# Reshaping a minibinder against a tail assembly chaperone

The starting design was a 77-residue minibinder against a tail assembly chaperone from Thermoactinomycetaceae. All structures and binding outcomes here were computed, not measured.

Target: MIIGPILRPYFFFKMGGFNMLKITLRLNGETKTYTQDFISGYLFRKALLISDKREKFLKKVMDSETGATLEEQEELLDELYHFITEVFGNQFTVEEYERGTDARRVVDQSWEIVYRIISQVTGPLQELNVGNPTQKKKPHRKKS

Starting design: DEEEQAQLLAAMFLAADLERLADAGYSNLSKFDPNDPDVTIEPLQPVEKGGFTFTFYKVKKGDRTFYPFKVTRTPAQ

Structure prediction before any mutation:
């Protein structure tokens, strides 16, 4: 019996307009912050594509008969990290992202960004009280 | 390296995923019969992530190897 895909509440989902995406890299003793406040249709479509690849990958992992290889894991991570560099306008490389982000957080942070992009565009799917408190920041839009 | 692969795999799950799996008592190890003479099951080093513990197993069935797992809440330290 195949268990269906894990349902994903969009727990990053927020009412109230645009949220700025932000990451911080620590490289060579320096800290630099990168932001993105404009979600293009390009970024949205790519976020959907990579989220679909994640879902398919996890389905393989949860089906213990197929499993997933280390190569498949590495390929998905590389694609994910490359997407993050695109989100922030290619201001840093995948190598810089991996080296500058806490190892315990780099994968989680990356997927959080993917799902924040999706949720900001799709609006509320449901009002969910998932217990993901956020400190609200003033929303700012970059002019295009 | 099986431990490195297990850590990378665990990192693909979000916190909400882990809560659901742990609350459900998720385990795909039960698909393997430990009394089957063609099956061997060996636990691997657990991987902890965000208050949850992945216990991966190395399961050999005939010529094939599988890595089922279960997710539990990590006991408070």
């Amino acid at each position: 019996m195949i268990i269906g895909p894990i349902l994903r509440p969009y727990f990053f989902f927020k009412m109230g307009g645009f949220n700025m995406l932000k990451i911080t890299l620590r490289l060579n003793g320096e800290t630099k912050t990168y932001t993105q406040d404009f979600i293009s249709g390009y970024l949205f479509r790519k976020a959907l594509l990579i989220s679909d690849k994640r879902e398919k990958f996890l389905k393989k992992v949860m089906d213990s008969e197929t499993g997933a290889t280390l190569e498949e894991q590495e390929e998905l991570l590389d694609e994910l990290y490359h997407f993050i560099t695109e989100v922030f306008g290619n201001q840093f490389t995948v190598e810089e992202y991996e080296r500058g982000t806490d190892a315990r957080r780099v994968v989680d942070q990356s997927w959080e960004i993917v799902y924040r992009i999706i949720s900001q565009v799709t609006g509320p799917l449901q009002e969910l009280n998932v217990g993901n408190p956020t400190q609200k920041k003033k929303p700012h839009r970059k002019k295009s | 390296d099986e431990e490195e692969q297990a850590q990378l795999l665990a990192a693909m799950f979000l916190a909400a995923d882990l809560e659901r799996l742990a609350d459900a008592g998720y385990s795909n190890l039960s698909k393997f019969d430990p009394n089957d003479p063609d099956v061997t099951i060996e636990p691997l080093q657990p991987v902890e992530k965000g208050g949850f513990t992945f216990t991966f197993y190395k399961v050999k069935k005939g010529d094939r190897t599988f890595y089922p797992f279960k997710v539990t809440r990590t006991p408070a330290q």

The binder's first helix laid L8, L9, A11 and M12 against a largely hydrophobic helical surface, including target F57, L77, V107 and W111. F13 and L14 extended the patch, while D17 and K49 formed salt bridges with target R54 and D108. Each mutant was built on the incumbent, the best design so far. Residues are the binder's unless marked as the target's.

## The first helix and the following loop

The predicted outcome for L9F+F32M+F66T, compared with the starting design, was a loss. L9 had rested against target F57, V61 and Q73, and F66 against target E65. A phenyl ring may have crowded the leucine's site, but the mutant could not be placed reliably.

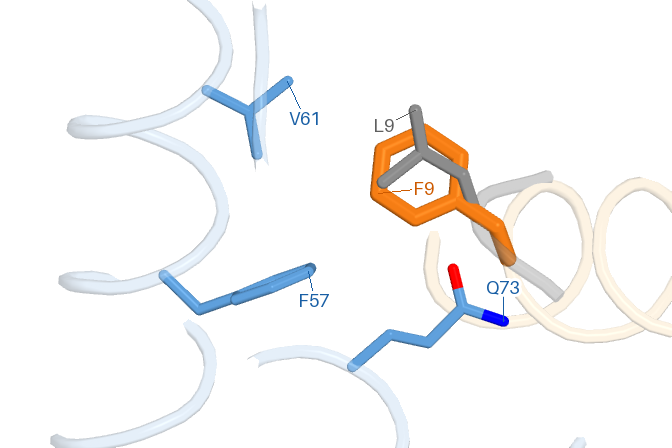
L9F is shown with the old side chain gray, the new one orange, and target F57, V61 and Q73 blue. These views use one predicted model apiece and draw its polar contacts as dashes; the discussion ignores those that don't recur across predictions.

The set L14K+K31D+F69L underperformed the incumbent in the prediction. L14 had lain against target R54 and Y115, and F69 against target V61. No dependable binding mode emerged, possibly because lysine brought a positive charge close to that arginine.

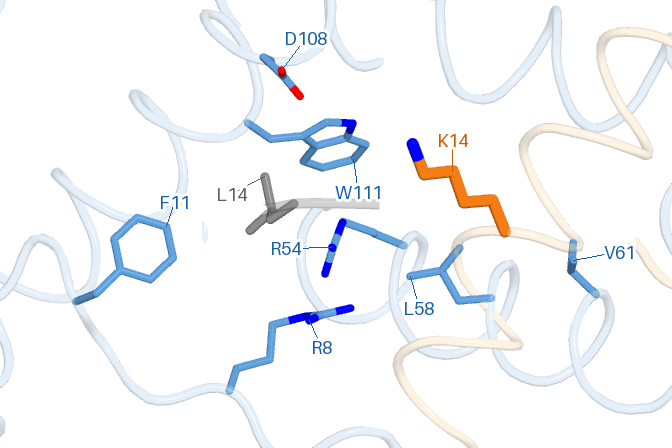
L14K is overlaid on the earlier pose, near target R54, L58 and W111.

## The second helix and the hydrophobic center

By the model's reckoning, E4L+D17E+A24K was a stronger binder, and it became the incumbent. E17 kept the salt bridge to target R54, while positions 4 and 24 had no stable contact before or after. Glutamate's extra methylene may have eased the pairing, but the contacts did not explain the gain.

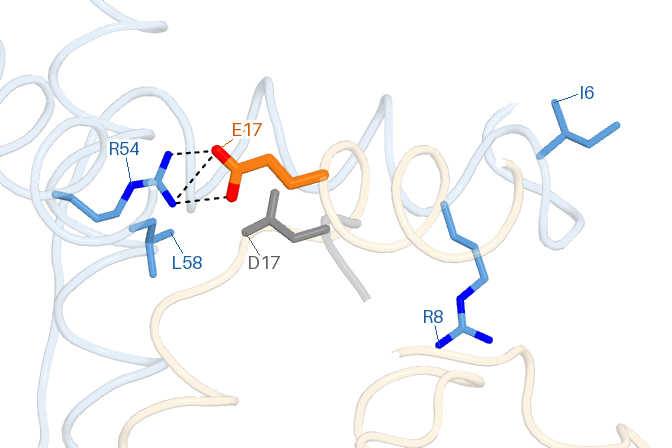
D17E is shown with target I6, R8, R54 and L58.

With L8I+A16S+F54L in place, predicted engagement was far worse than the incumbent's. Of the three original residues, only L8 had a steady partner, target L77. Without a trustworthy structure for the mutant, the cause remained unclear.

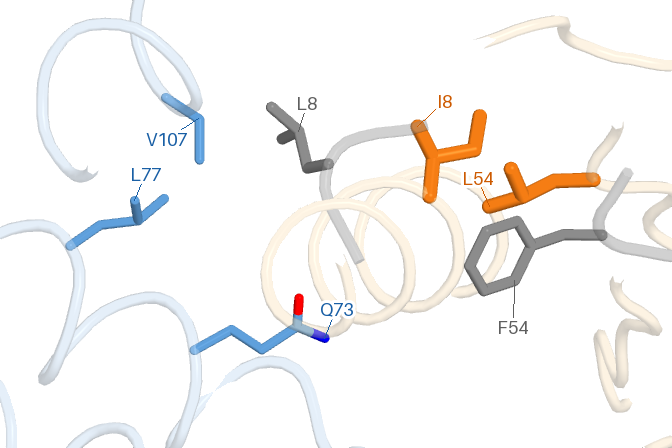
L8I and F54L are shown with target Q73, L77 and V107.

The computed outcome for F13L+Y26H+F32V was a large loss. F13 had covered target L58 and M62, and Y26 had both leaned on that methionine and hydrogen-bonded to its backbone. Smaller side chains plausibly covered this nonpolar patch less well, although the mutant's placement was uncertain.

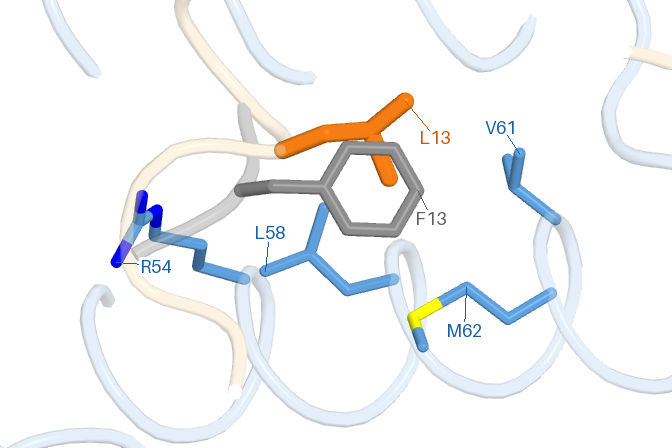
F13L is shown with target R54, L58, V61 and M62.

A11M+M12E+L21W fell far short of the incumbent in modelled binding. M12 had nestled among target L58, L76, L77 and W111, with A11 on target V107 and L21 on target M62. No convincing complex was found. Burying a carboxylate in that pocket was probably costly, though the two bulkier replacements could also have interfered.

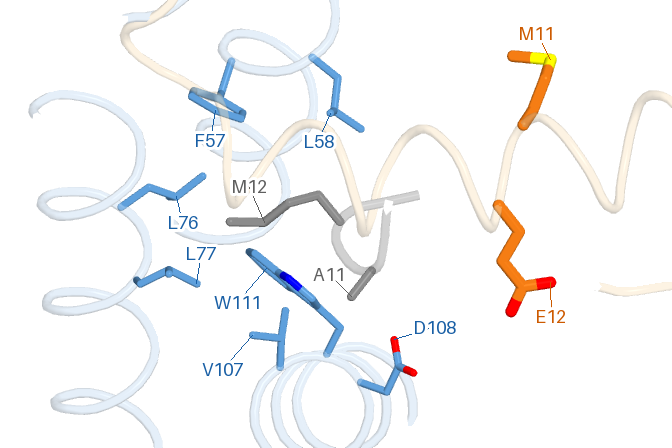
M12E and A11M are overlaid on the earlier pose, with target L76, L77, V107 and W111.

## The binder's N-terminus and helical face

The model rated Q5L+L8F+L14T a weaker binder than the incumbent. F8 reached beyond target L77 to target Q73 and V107. However, L5 could not keep glutamine's hydrogen bond to target Q73, and T14 held target Y115 but lost target R54. Those losses may have outweighed the ring's broader packing.

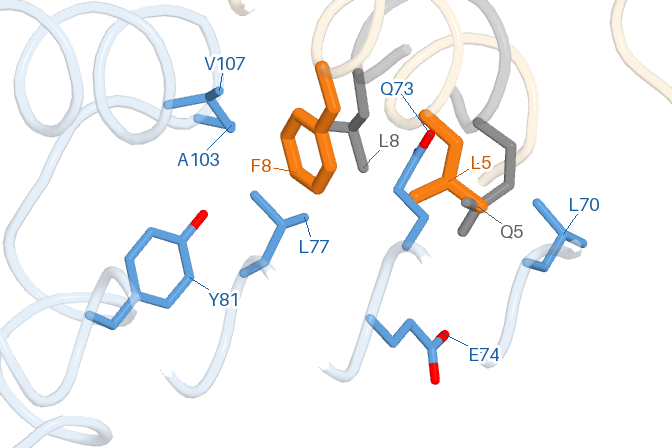
L8F and Q5L are shown with target L70, Q73, L77 and V107.

With L8F+Y26M+K31N, the target was predicted to be engaged far less well. The mutant lacked the tyrosine ring and hydroxyl that had met target M62, and it had no reliable pose. Since F8 had been accommodated in the previous complex, suspicion fell on the other mutations or the combination.

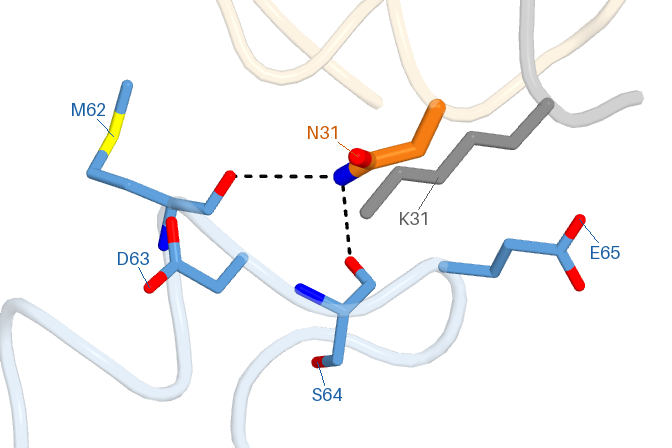
K31N is shown with target M62, D63, S64 and E65.

For Q5M+L8M+A15P, the predicted outcome was a gain, and all three mutations were carried forward. M5 stayed on target L70 but gave up the hydrogen bond to target Q73, so that bond appeared dispensable. Flexible M8 kept target L77 and added target V107. P15 made no lasting contact, but proline may have stiffened the start of the second helix.

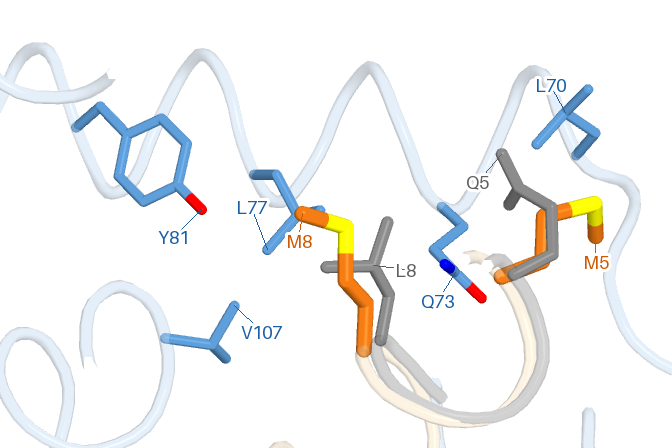
Q5M and L8M are shown with target L70, L77 and V107, the old binder overlaid on the new pose.

The set M12A+E19W+L21F greatly underperformed this new incumbent in the calculation. L21 had touched target M62, while E19 had no steady partner. Alanine could hardly fill methionine's pocket beside target L76 and W111, a plausible cause, though the mutant's structure was too uncertain to confirm it.

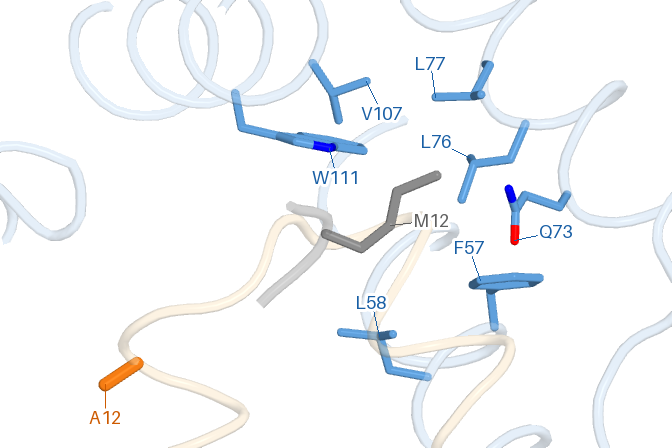
M12A is overlaid on the earlier pose, among target L58, L76, L77 and W111.

By the model's estimate, M5E+A6P+M8I+A16S bound more strongly, and it took over as incumbent. E5 left target L70, I8 lay against target Q73 and L77, and S16 gained target I6; P6 had no stable partner. The binder also shifted. L4 now met target L70 and Q73, F13 and L21 left target M62, and L9 left target V61. In this pose, F13 and the second helix lay along the target's N-terminal loop. Both I8 and S16 had appeared in an earlier losing mutant, so their value may have depended on the surrounding sequence.

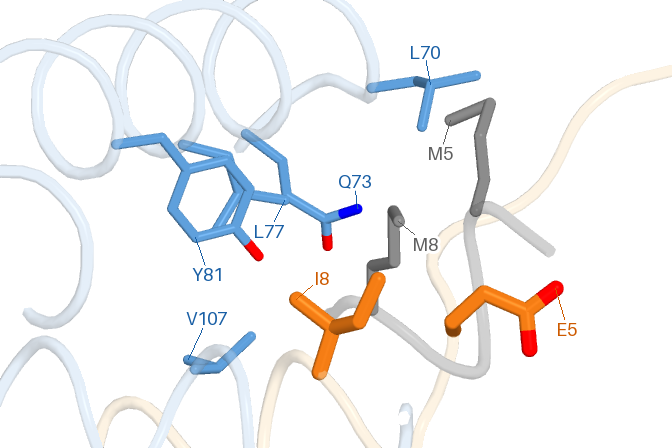
M8I and M5E are shown with target L70, Q73, L77 and V107.

## The target's N-terminal loop and the interface rim

With E5H+M12Q+E17Y+R20W in place, modelled engagement was far worse. Q12 hydrogen-bonded to target W111 but lost methionine's packing against target F57, L76 and L77, again suggesting that the pocket preferred a long nonpolar group. Y17 forfeited the salt bridge to target R54, and W20 lost arginine's hydrogen bonds to the backbone of target M1, I2 and G4.

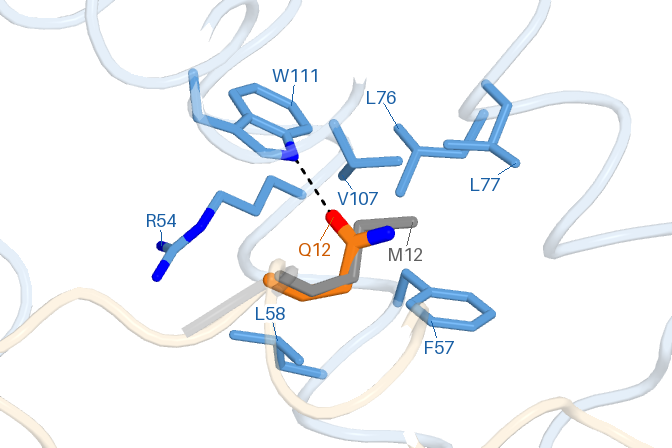
M12Q is shown with target F57, L58, L76, L77 and W111.

The predicted result of Y26F+R64H+F69M was a large loss. F26 and M69 both retained target M62, but F26 lost target I2, and the shorter H64 lacked arginine's hydrogen bond to the backbone of target E65. F13, E17 and R20 also lost contacts with the target's N-terminal loop, suggesting that modest changes could loosen distant parts of the interface.

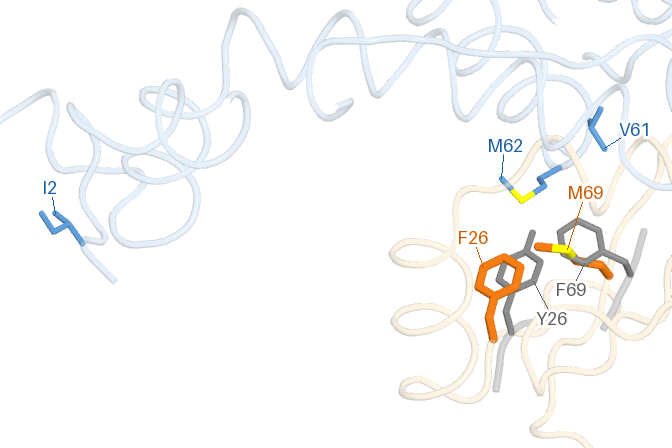
Y26F and F69M are shown with target I2, V61 and M62.

The model judged L14V+E17P+R20H a much weaker binder. V14 only grazed target R54 and lost target Y115. Neither P17 nor H20 held the target steadily, which removed the salt bridge and their hydrogen bonds to its N-terminal backbone. Proline at this position may also have distorted the helix.

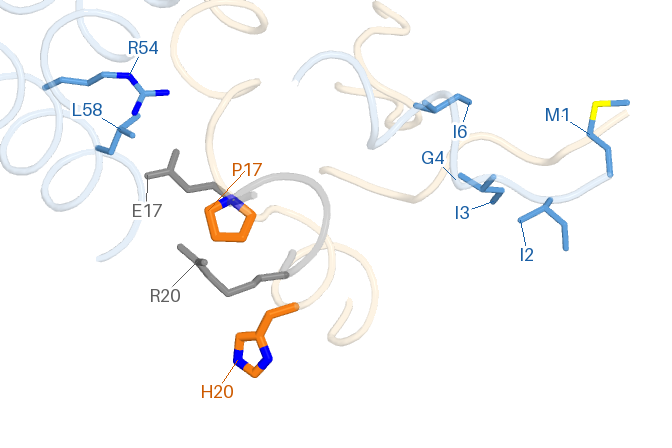
E17P and R20H are shown with target M1, I2, I3, G4 and R54.

With L14T+S16E+Y26F, computed engagement was far poorer than the incumbent's. T14 again lost target R54, and F26 again lost target I2. E16 gave up serine's contact with target I6, while E17 and R20 lost hydrogen bonds to the same loop. A larger, charged residue may have fitted poorly at position 16, but its effect was not isolated.

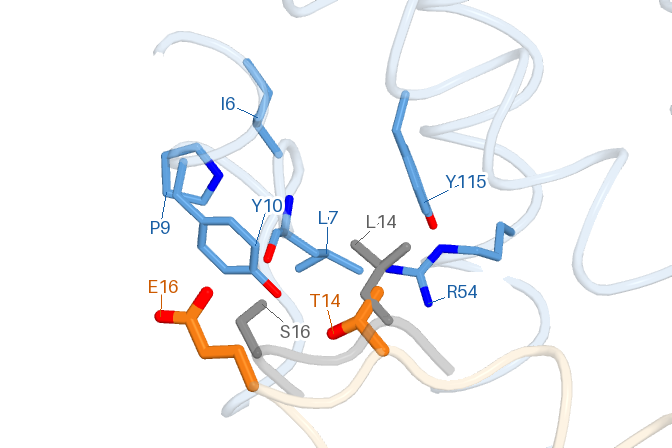
L14T and S16E are shown with target I6, P9, R54 and Y115.

The modelled outcome for E2V+L4F+K49R was a large loss. V2 kept target L70 and R49 kept the salt bridge to target D108, but F4 merely brushed target Q73, where leucine had packed against target L70 and Q73. F13 returned to target M62, and both F13 and E17 lost target I3, suggesting a slide toward the earlier pose.

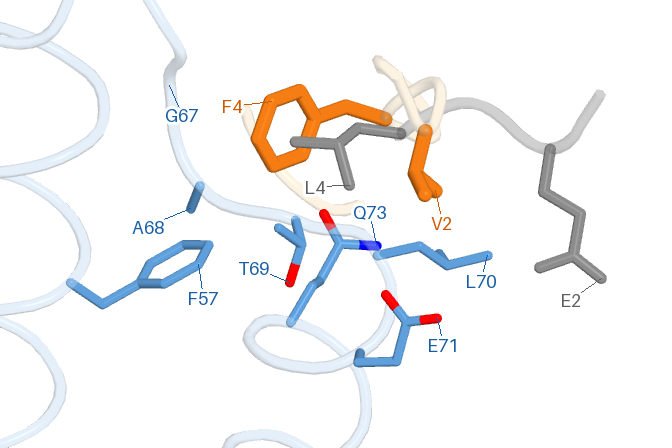
L4F and E2V are shown with target T69, L70, E71 and Q73.

## The whole interface

The best design came from M5E+A6P+M8I+A16S. Relative to the start it carried E4L+Q5E+A6P+L8I+A15P+A16S+D17E+A24K, and it was predicted to bind far better, with a confidently modelled interface.

Final design: DEELEPQILAAMFLPSELERLADKGYSNLSKFDPNDPDVTIEPLQPVEKGGFTFTFYKVKKGDRTFYPFKVTRTPAQ

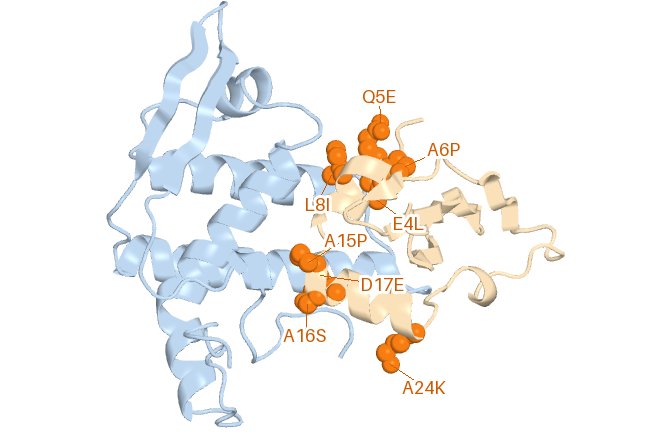
The final complex is shown with the target pale blue, the binder pale orange, and side chains that differ from the start as orange spheres.

The predictions favored a hydrophobic center, with methionine at position 12 filling the pocket of target F57, L58, L76, L77 and W111, flanked by L9, a small A11, an aromatic F13 and L14. Position 8 accepted leucine, methionine or isoleucine against target L77, depending on context, and leucine at position 4 covered target L70.

Around that center, they favored glutamate at 17 for target R54, lysine at 49 for target D108, and arginines at 20 and 64 to reach the backbone of target loops. A small S16 and the tyrosine at 26 added contacts with the target's N-terminal loop.

They disfavored mutants with small, polar or charged residues at 12, shorter or charged ones at 14, aromatic rings at 4, 8, 9 or 21, or replacements for E17, R20 or Y26. Because every mutant combined several mutations, each of these preferences remained an inference.